Biochemist: A tryptophan on a helix of our target, bacterial acylphosphatase, stands out where this nanobody is modelled to sit.

The target sequence: MAVKRAHLWIEGRVQGVFYRAWTRQMATGLGLKGWVKNLPDGRVEAVFEGPEEKVQEAIKHCWQGPPAARVTDIDIQWEEPEGDYKGFEIRYY

The starting nanobody: QLQLVESGGGLVQAGGSMRLSCAASRNVEWYVVGWHRQAPGKQRELVAKIVFTVTNYADSVKGRFTISRDNTKNTVYLQMNSLKVEDTAVYYCAARDVLTGETYWGQGTQVTVSS

Modelled complex:
């Protein structure tokens, strides 16, 4: 399986609903590396890196989100993997 | 390639109703499907979108327009009620793949609201 990197910008009611903590748990369970953070404009930004099938599964889960979330859109950019992530982290900046 | 064909446009009096259809050449379950409109001299703007069961509307149409999807017919609808002259525009259907981000557009259908 090829290693892929997906960069997501997630819109909707996605902050203040435990989206970042939920994302870390989900990505870790799939064996993915990367990060998730809140943006000042109300979006959530995430990067997933790992086997393509697992990255695609993470994207599908992000459309659902945790129970309190209401995802209205996700912008996706597929990028070249960097291979420099140790695990999956929540970022604050 | 995904093809989108809009229909249902035409002339309608203010206060009236109209239903637009967007027929897709294949299943659009895994797409964000939306209606955009462009009035003369204005930029194209999002009107409504649906992904799975989640809908989103521009403030200018909330309470008047309803987007819906019938995946068995590969068709997305825009029900437009309480139409205003300012709703006059070419209405475009668009679909964006939820995994790849690739976007496909229809050719548009004219909606004209007369006073």
């Amino acid at each position: 399986m090829a290693v892929k990197r997906a960069h997501l910008w997630i819109e909707g009611r996605v902050q203040g609903v435990f989206y970042r903590a939920w994302t870390r748990q989900m990505a870790t369970g799939l064996g993915l590396k990367g990060w998730v953070k809140n943006l000042p404009d109300g979006r959530v930004e995430a990067v997933f890196e790992g086997p393509e099938e697992k990255v695609q599964e993470a994207i599908k889960h992000c459309w659902q989100g945790p129970p309190a979330a209401r995802v209205t859109d996700i912008d996706i950019q597929w990028e070249e993997p960097e291979g420099d992530y140790k695990g999956f982290e929540i970022r604050y900046y | 390639q995904l093809q989108l064909v809009e229909s249902g446009g035409g002339l309608v009096q203010a206060g009236g109703s109209m239903r637009l259809s967007c027929a897709a050449s294949r299943n659009v379950e895994w797409y964000v499907v939306g209606w955009h409109r462009q009035a003369p001299g204005k930029q194209r703007e999002l009107v409504a979108k649906i992904v799975f069961t989640v809908t989103n509307y521009a403030d200018s149409v909330k309470g008047r327009f309803t987007i819906s999807r019938d995946n068995t017919k590969n068709t997305v609808y825009l029900q437009m009620n309480s139409l205003k002259v300012e709703d006059t525009a070419v209405y475009y259907c668009a679909a964006r793949d939820v995994l790849t981000g690739e976007t496909y557009w229809g050719q548009g259908t004219q909606v004209t609201v007369s006073s």

Structural biologist: That is target Trp63, numbering each chain sequentially rather than by antibody convention. The site spans its helix and the neighboring strands. However believable, the structures and outcomes here are computed, not measured.

Biochemist: What does Arg96Phe + Val98Leu do in the nanobody's CDR3 loop?

Structural biologist: Arg96 forms a salt bridge with target Asp73, while Val98 lies against target Trp63 and makes a backbone hydrogen bond to it. The pair comes out behind in the prediction, so the starting design remains the reference, our best so far. No reliable placement emerges, perhaps because the new hydrophobic side chains fit poorly.

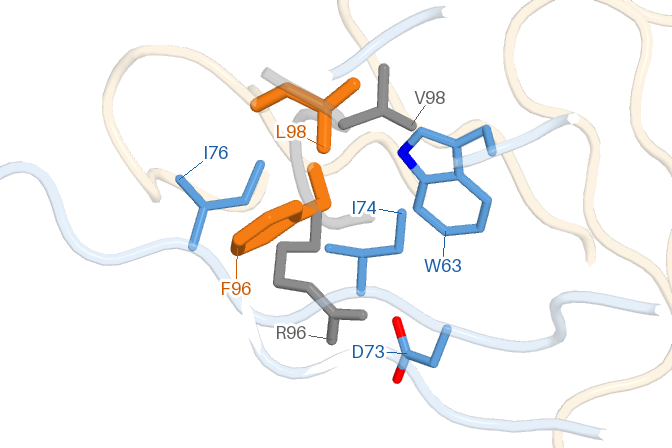
Arg96Phe + Val98Leu, with old side chains gray, new ones orange, and target Trp63, Asp73, Ile74 and Ile76 blue. Dashes in these pictures mark polar contacts in a single prediction; only those that persist from model to model count as bonds in the text.

Biochemist: And Val51Tyr + Val54Leu, in CDR2?

Structural biologist: Val51 touches target Trp63, and Val54 meets target Arg70 and Thr72. This variant comes out far behind. Its position is uncertain; the larger side chains may crowd the interface.

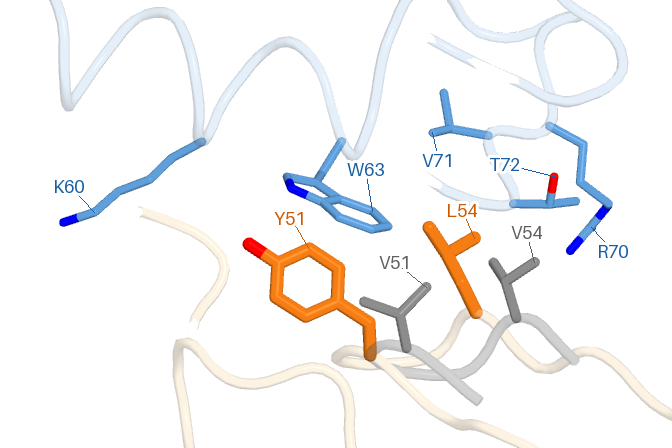
Val51Tyr + Val54Leu with target Lys60, Trp63, Arg70 and Thr72.

Biochemist: What about Glu102Val?

Structural biologist: Glu102, in CDR3, has no lasting target contact. The prediction is about level with the reference. Valine finds no partner either, which probably explains it.

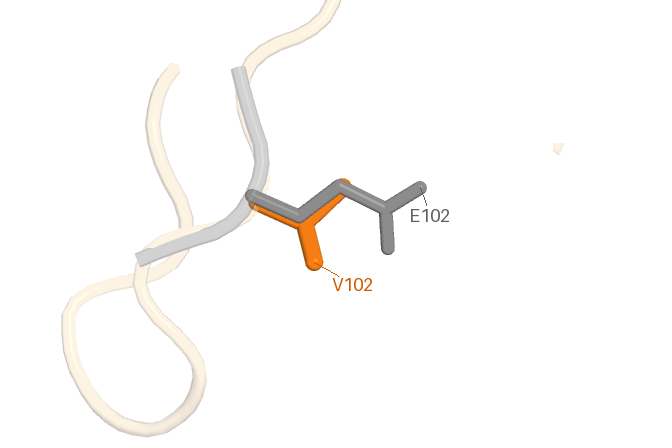
Glu102Val, with no target residue near enough to draw.

Biochemist: How does Thr55Tyr + Arg96His fare?

Structural biologist: Thr55 makes a backbone hydrogen bond to target Arg70, and Arg96 pairs with target Asp73. The prediction puts this far behind, with no dependable arrangement. Either ring could be hard to accommodate.

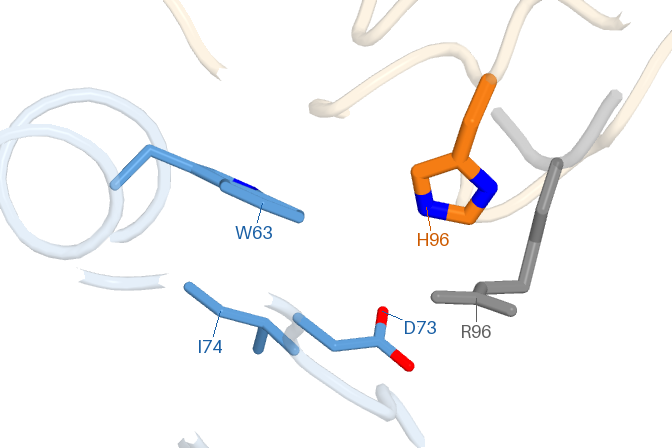
Arg96His with target Trp63, Asp73 and Ile74.

Biochemist: And Val98Ile?

Structural biologist: Val98 has its packing and backbone bond with target Trp63. The round ends about even. Isoleucine keeps the packing without the bond, and nanobody Leu99 gains contact with target Gln56, possibly a balanced trade.

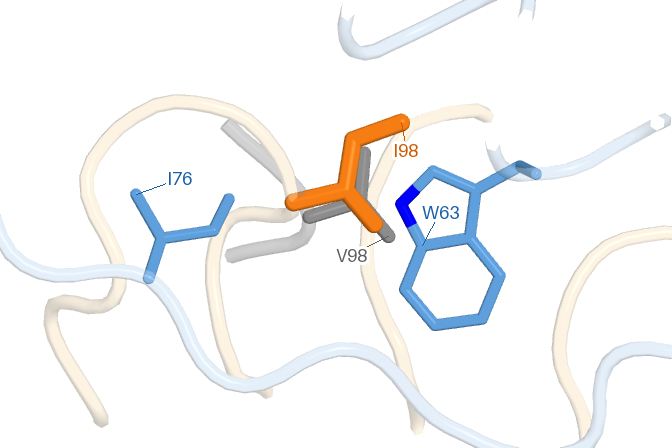
Val98Ile with target Trp63 and Ile76.

Biochemist: What happens with Arg96Gln + Leu99Ile?

Structural biologist: Arg96 bridges to target Asp73; Leu99 rests on target Ile59 and Lys60, with a backbone hydrogen bond to Trp78. The outcome is essentially unchanged. Glutamine only grazes Asp73, isoleucine keeps leucine's contacts and adds target Gln56, and nanobody Lys49 bonds to the backbone of target Thr72. That salt bridge seems dispensable, at least in this combination.

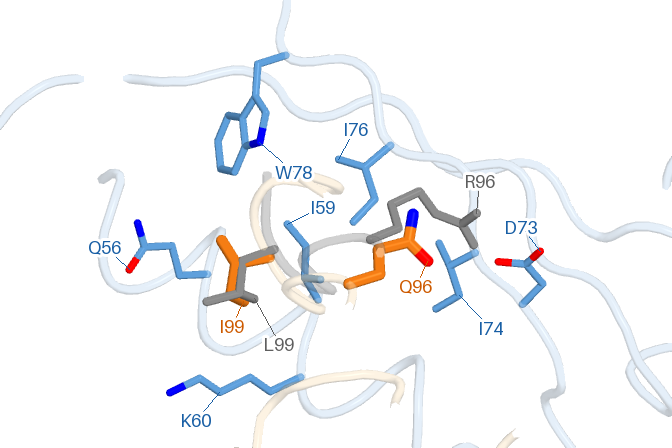
Arg96Gln + Leu99Ile with target Gln56, Ile59, Lys60, Asp73 and Trp78.

Biochemist: What about Val32Phe, in CDR1?

Structural biologist: Val32 sits against target Trp63. This mutation comes out far behind in the prediction. No trustworthy complex results, suggesting that the space beside the indole takes a small side chain but not a phenyl ring.

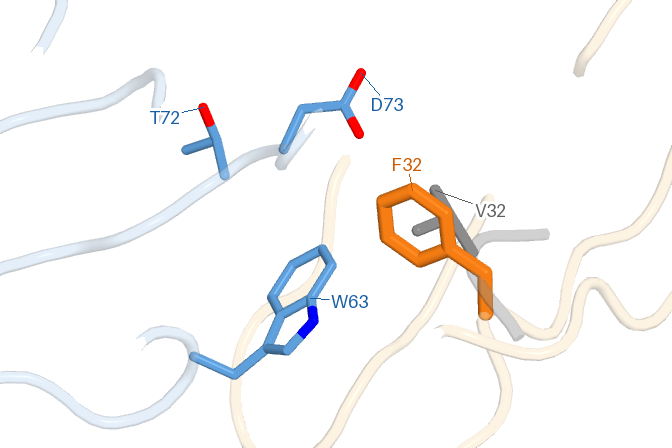
Val32Phe with target Trp63, Thr72 and Asp73.

Biochemist: And Val28Thr, in the same loop?

Structural biologist: Val28 makes no consistent contact with the target. The result is roughly a tie. Nanobody Lys49 gains packing against target Asp73, but threonine stays unengaged, so its hydroxyl probably matters little.

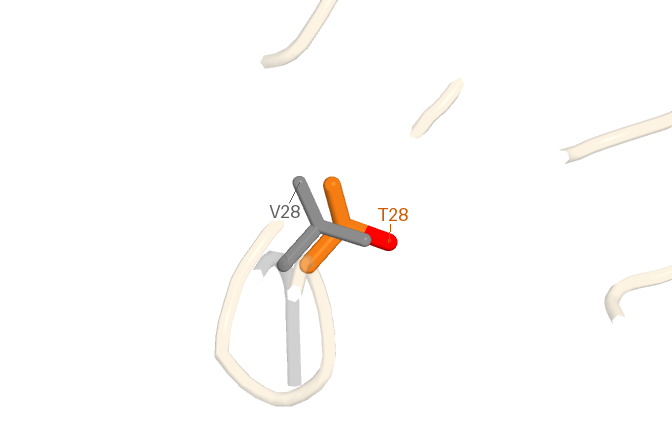
Val28Thr, with no target residue in drawing range.

Biochemist: What of Val28Thr + Glu102Ala?

Structural biologist: Neither original residue steadily touches the target. Together they come out level. The replacements are equally uninvolved, so both positions likely lie outside the interface.

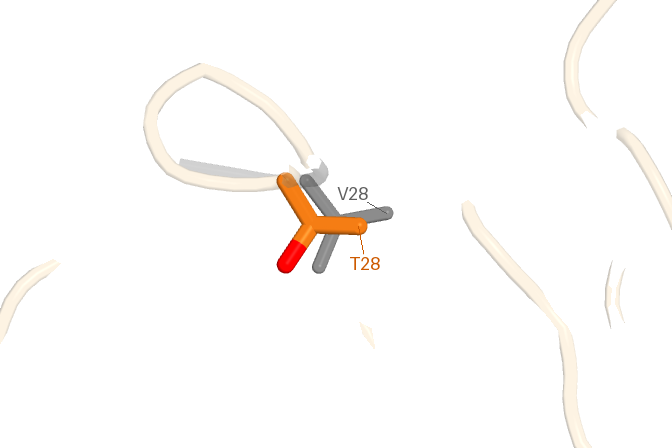
Val28Thr, without any target residue close enough to show.

Biochemist: How about Asn56Phe + Leu99Phe?

Structural biologist: Asn56 brushes target Thr72, and Leu99 contacts target Ile59, Lys60 and Trp78. The prediction hardly moves. Phe56 leans on Thr72, Phe99 trades Lys60 for target Gln56, and nanobody Lys49 bonds to Thr72's backbone. Losses may offset this: nanobody Val54 leaves target Arg70, and Val98 loses its bond to target Trp63.

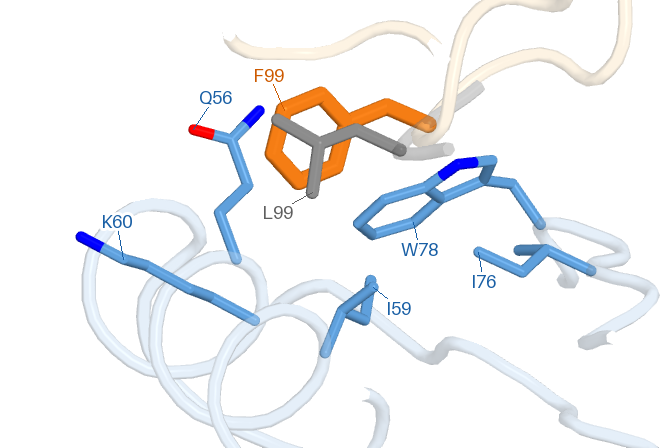
Leu99Phe with target Gln56, Ile59, Lys60 and Trp78.

Biochemist: And Thr55Ser?

Structural biologist: Thr55 has that backbone bond to target Arg70. Serine comes out about even and preserves it, so the methyl group appears unimportant.

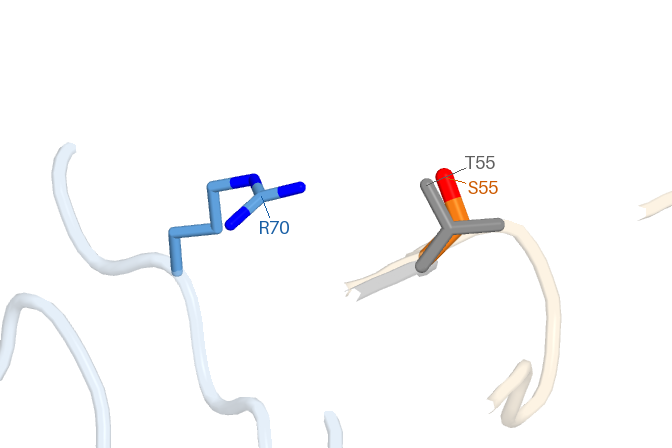
Thr55Ser with target Arg70.

Biochemist: What does Asn56Ser + Arg96Leu give?

Structural biologist: Asn56 skims target Thr72, while Arg96 pairs with target Asp73. The variant falls far behind, leaving the starting design as the reference. It cannot be placed reliably. Leucine may suit the neighboring carboxylate less than polar arginine or glutamine does, though serine could share the blame.

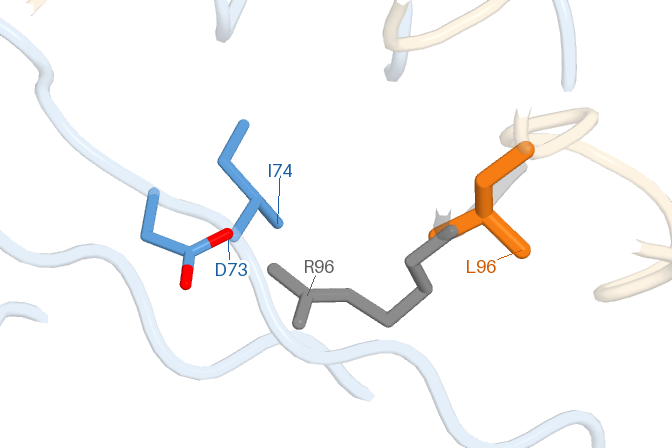
Arg96Leu with target Asp73 and Ile74.

Biochemist: And Trp30Glu + Asp97Ala?

Structural biologist: Trp30 lies against target Lys60; Asp97 has no stable target partner. This pair comes out far ahead in the prediction and becomes the reference. Glu30 forms a salt bridge with Lys60, while Ala97 remains unengaged. Nanobody Lys49, Phe52 and Leu99 gain contacts with target Thr72, Lys60 and Gln56 respectively, as Val54 leaves target Arg70 and Val98 leaves target Trp63. The charge pair might help, or removing aspartate might let CDR3 settle differently; this round cannot separate them.

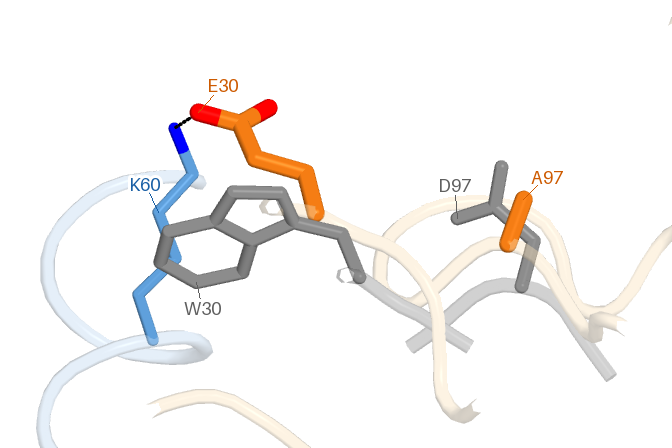
Trp30Glu + Asp97Ala with target Lys60.

Biochemist: From there, what about Val32Met + Leu99His?

Structural biologist: Val32 touches target Trp63, and Leu99 meets target Gln56, Ile59, Lys60 and Trp78. The pair lands far behind, with no convincing placement. Methionine may crowd Trp63, or histidine may be too polar beside Ile59.

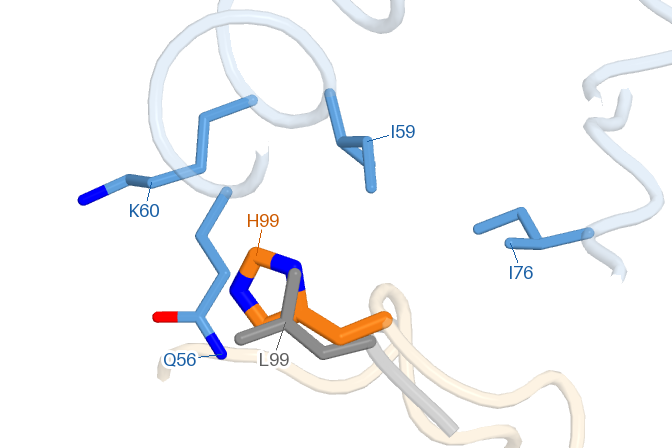
Leu99His with target Gln56, Ile59, Lys60 and Ile76.

Biochemist: And Lys49Pro + Phe52Ile?

Structural biologist: Lys49 bonds to target Thr72's backbone and pairs with Asp73; Phe52 covers target Lys60 and Trp63. In the prediction, this comes out far behind. The geometry is unresolved, but proline removes the charge and could distort the backbone, while isoleucine lacks the flat aromatic face.

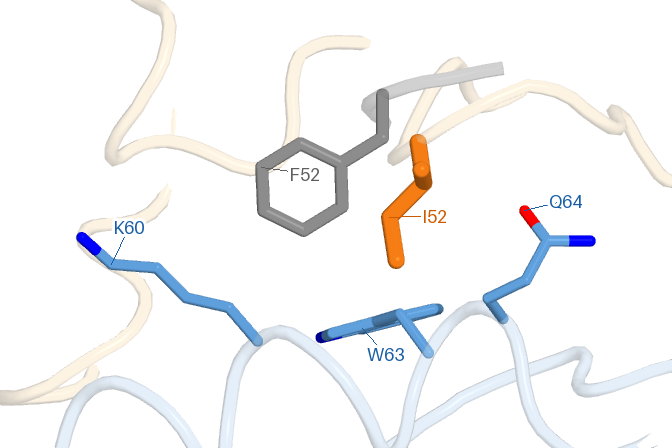
Phe52Ile, overlaid on the earlier design's pose, with target Lys60, Trp63 and Gln64.

Biochemist: What does Leu99Phe do on this reference?

Structural biologist: Leu99 rests on target Gln56, Ile59 and Lys60, with its backbone bond to Trp78. Phenylalanine comes out far ahead and is carried forward. It keeps that bond and exchanges Lys60 for packing against Trp78, while nanobody Val54 reaches target Trp63 and Gln64. The aromatic contact may help, but apparently depends on context: alongside Asn56Phe in the starting design, this mutation brings neither that packing nor a gain.

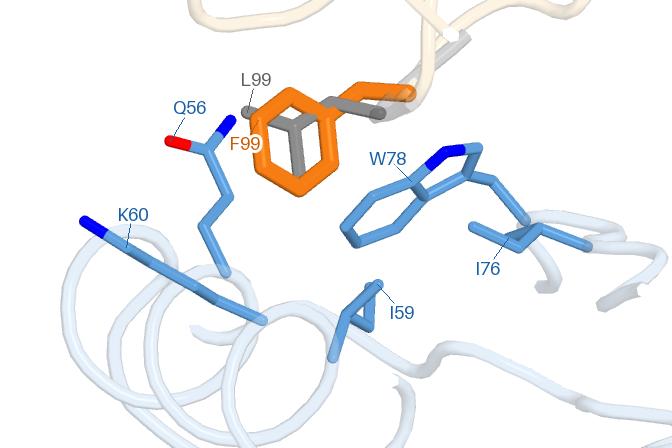
Leu99Phe with target Gln56, Ile59, Lys60 and Trp78.

Biochemist: How does Val54Lys + Asn56Phe fare?

Structural biologist: Val54 now touches target Trp63 and Gln64; Asn56 bonds to target Val71's backbone and meets Thr72. The prediction places the pair far behind. Lys54 makes only glancing contacts, Phe56 lies against Val71 and Thr72 without the bond, and nanobody Thr53 loses its hydrogen bond to target Gln64. Added bulk probably cannot replace close packing and polar pairing.

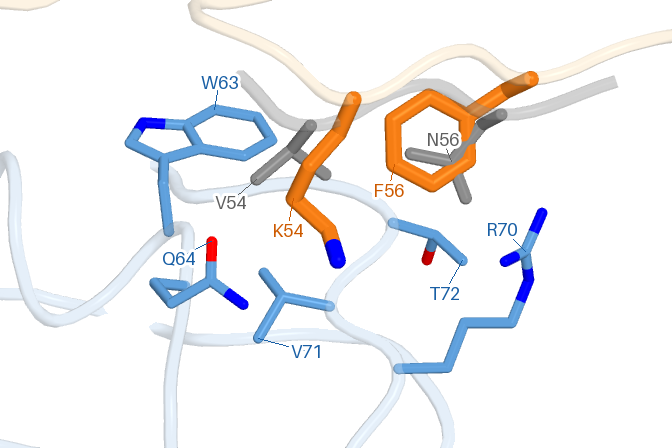
Val54Lys + Asn56Phe with target Trp63, Gln64, Val71 and Thr72.

Biochemist: And Glu30Trp + Phe99Leu?

Structural biologist: In this reference, Glu30 no longer has a steady partner, and Phe99 contacts target Gln56, Ile59 and Trp78. The pair comes out ahead and becomes the reference. Trp30 spreads over target Gln56 and Lys60, while Leu99 keeps Gln56, Ile59 and the backbone bond to Trp78. Tryptophan's broad surface may outweigh the lost packing against Trp78, though neither mutation is isolated.

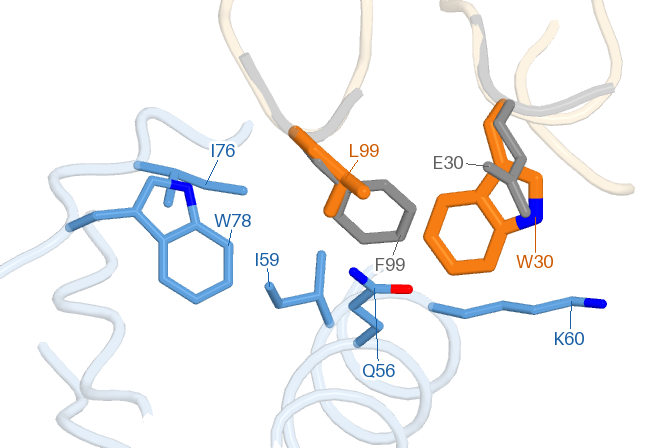
Glu30Trp + Phe99Leu with target Gln56, Ile59, Lys60 and Trp78.

Biochemist: Which design is best overall?

Structural biologist: The one from that round: QLQLVESGGGLVQAGGSMRLSCAASRNVEWYVVGWHRQAPGKQRELVAKIVFTVTNYADSVKGRFTISRDNTKNTVYLQMNSLKVEDTAVYYCAARAVLTGETYWGQGTQVTVSS

With positions 30 and 99 restored, it differs from the start only by Asp97Ala, yet comes out far ahead in the prediction. Direct contacts don't explain this, since Ala97 has no steady ones. It may act through the shape or charge of CDR3.

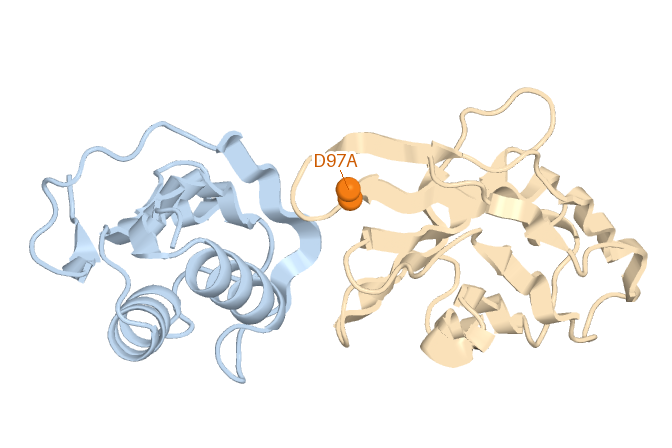
The final complex, with the target pale blue, the nanobody pale orange and the Asp97Ala side chain as orange spheres.

Biochemist: So what does this target want from a binder?

Structural biologist: The predictions favor surrounding target Trp63 with compact valines at nanobody positions 32, 51 and 54, plus aromatic Phe52. Along the helix, they favor nanobody Trp30 against target Gln56 and Lys60, and a hydrophobic residue at 99, leucine in the best design, against target Ile59 with a backbone bond to Trp78.

Polar contacts complete the site: nanobody Glu29 and Arg96 form salt bridges with target Lys60 and Asp73, Thr53 bonds to target Gln64, and Lys49 and Asn56 bond to the target backbone at Thr72 and Val71. Alanine is favored over aspartate at nanobody position 97, while 28 and 102 seem tolerant.

The predictions argue against bulk at 32. Less certainly, because those mutations come in pairs, they disfavor larger residues at 51, 54 and 55, proline at 49, isoleucine at 52, histidine at 99, and rings or leucine at 96.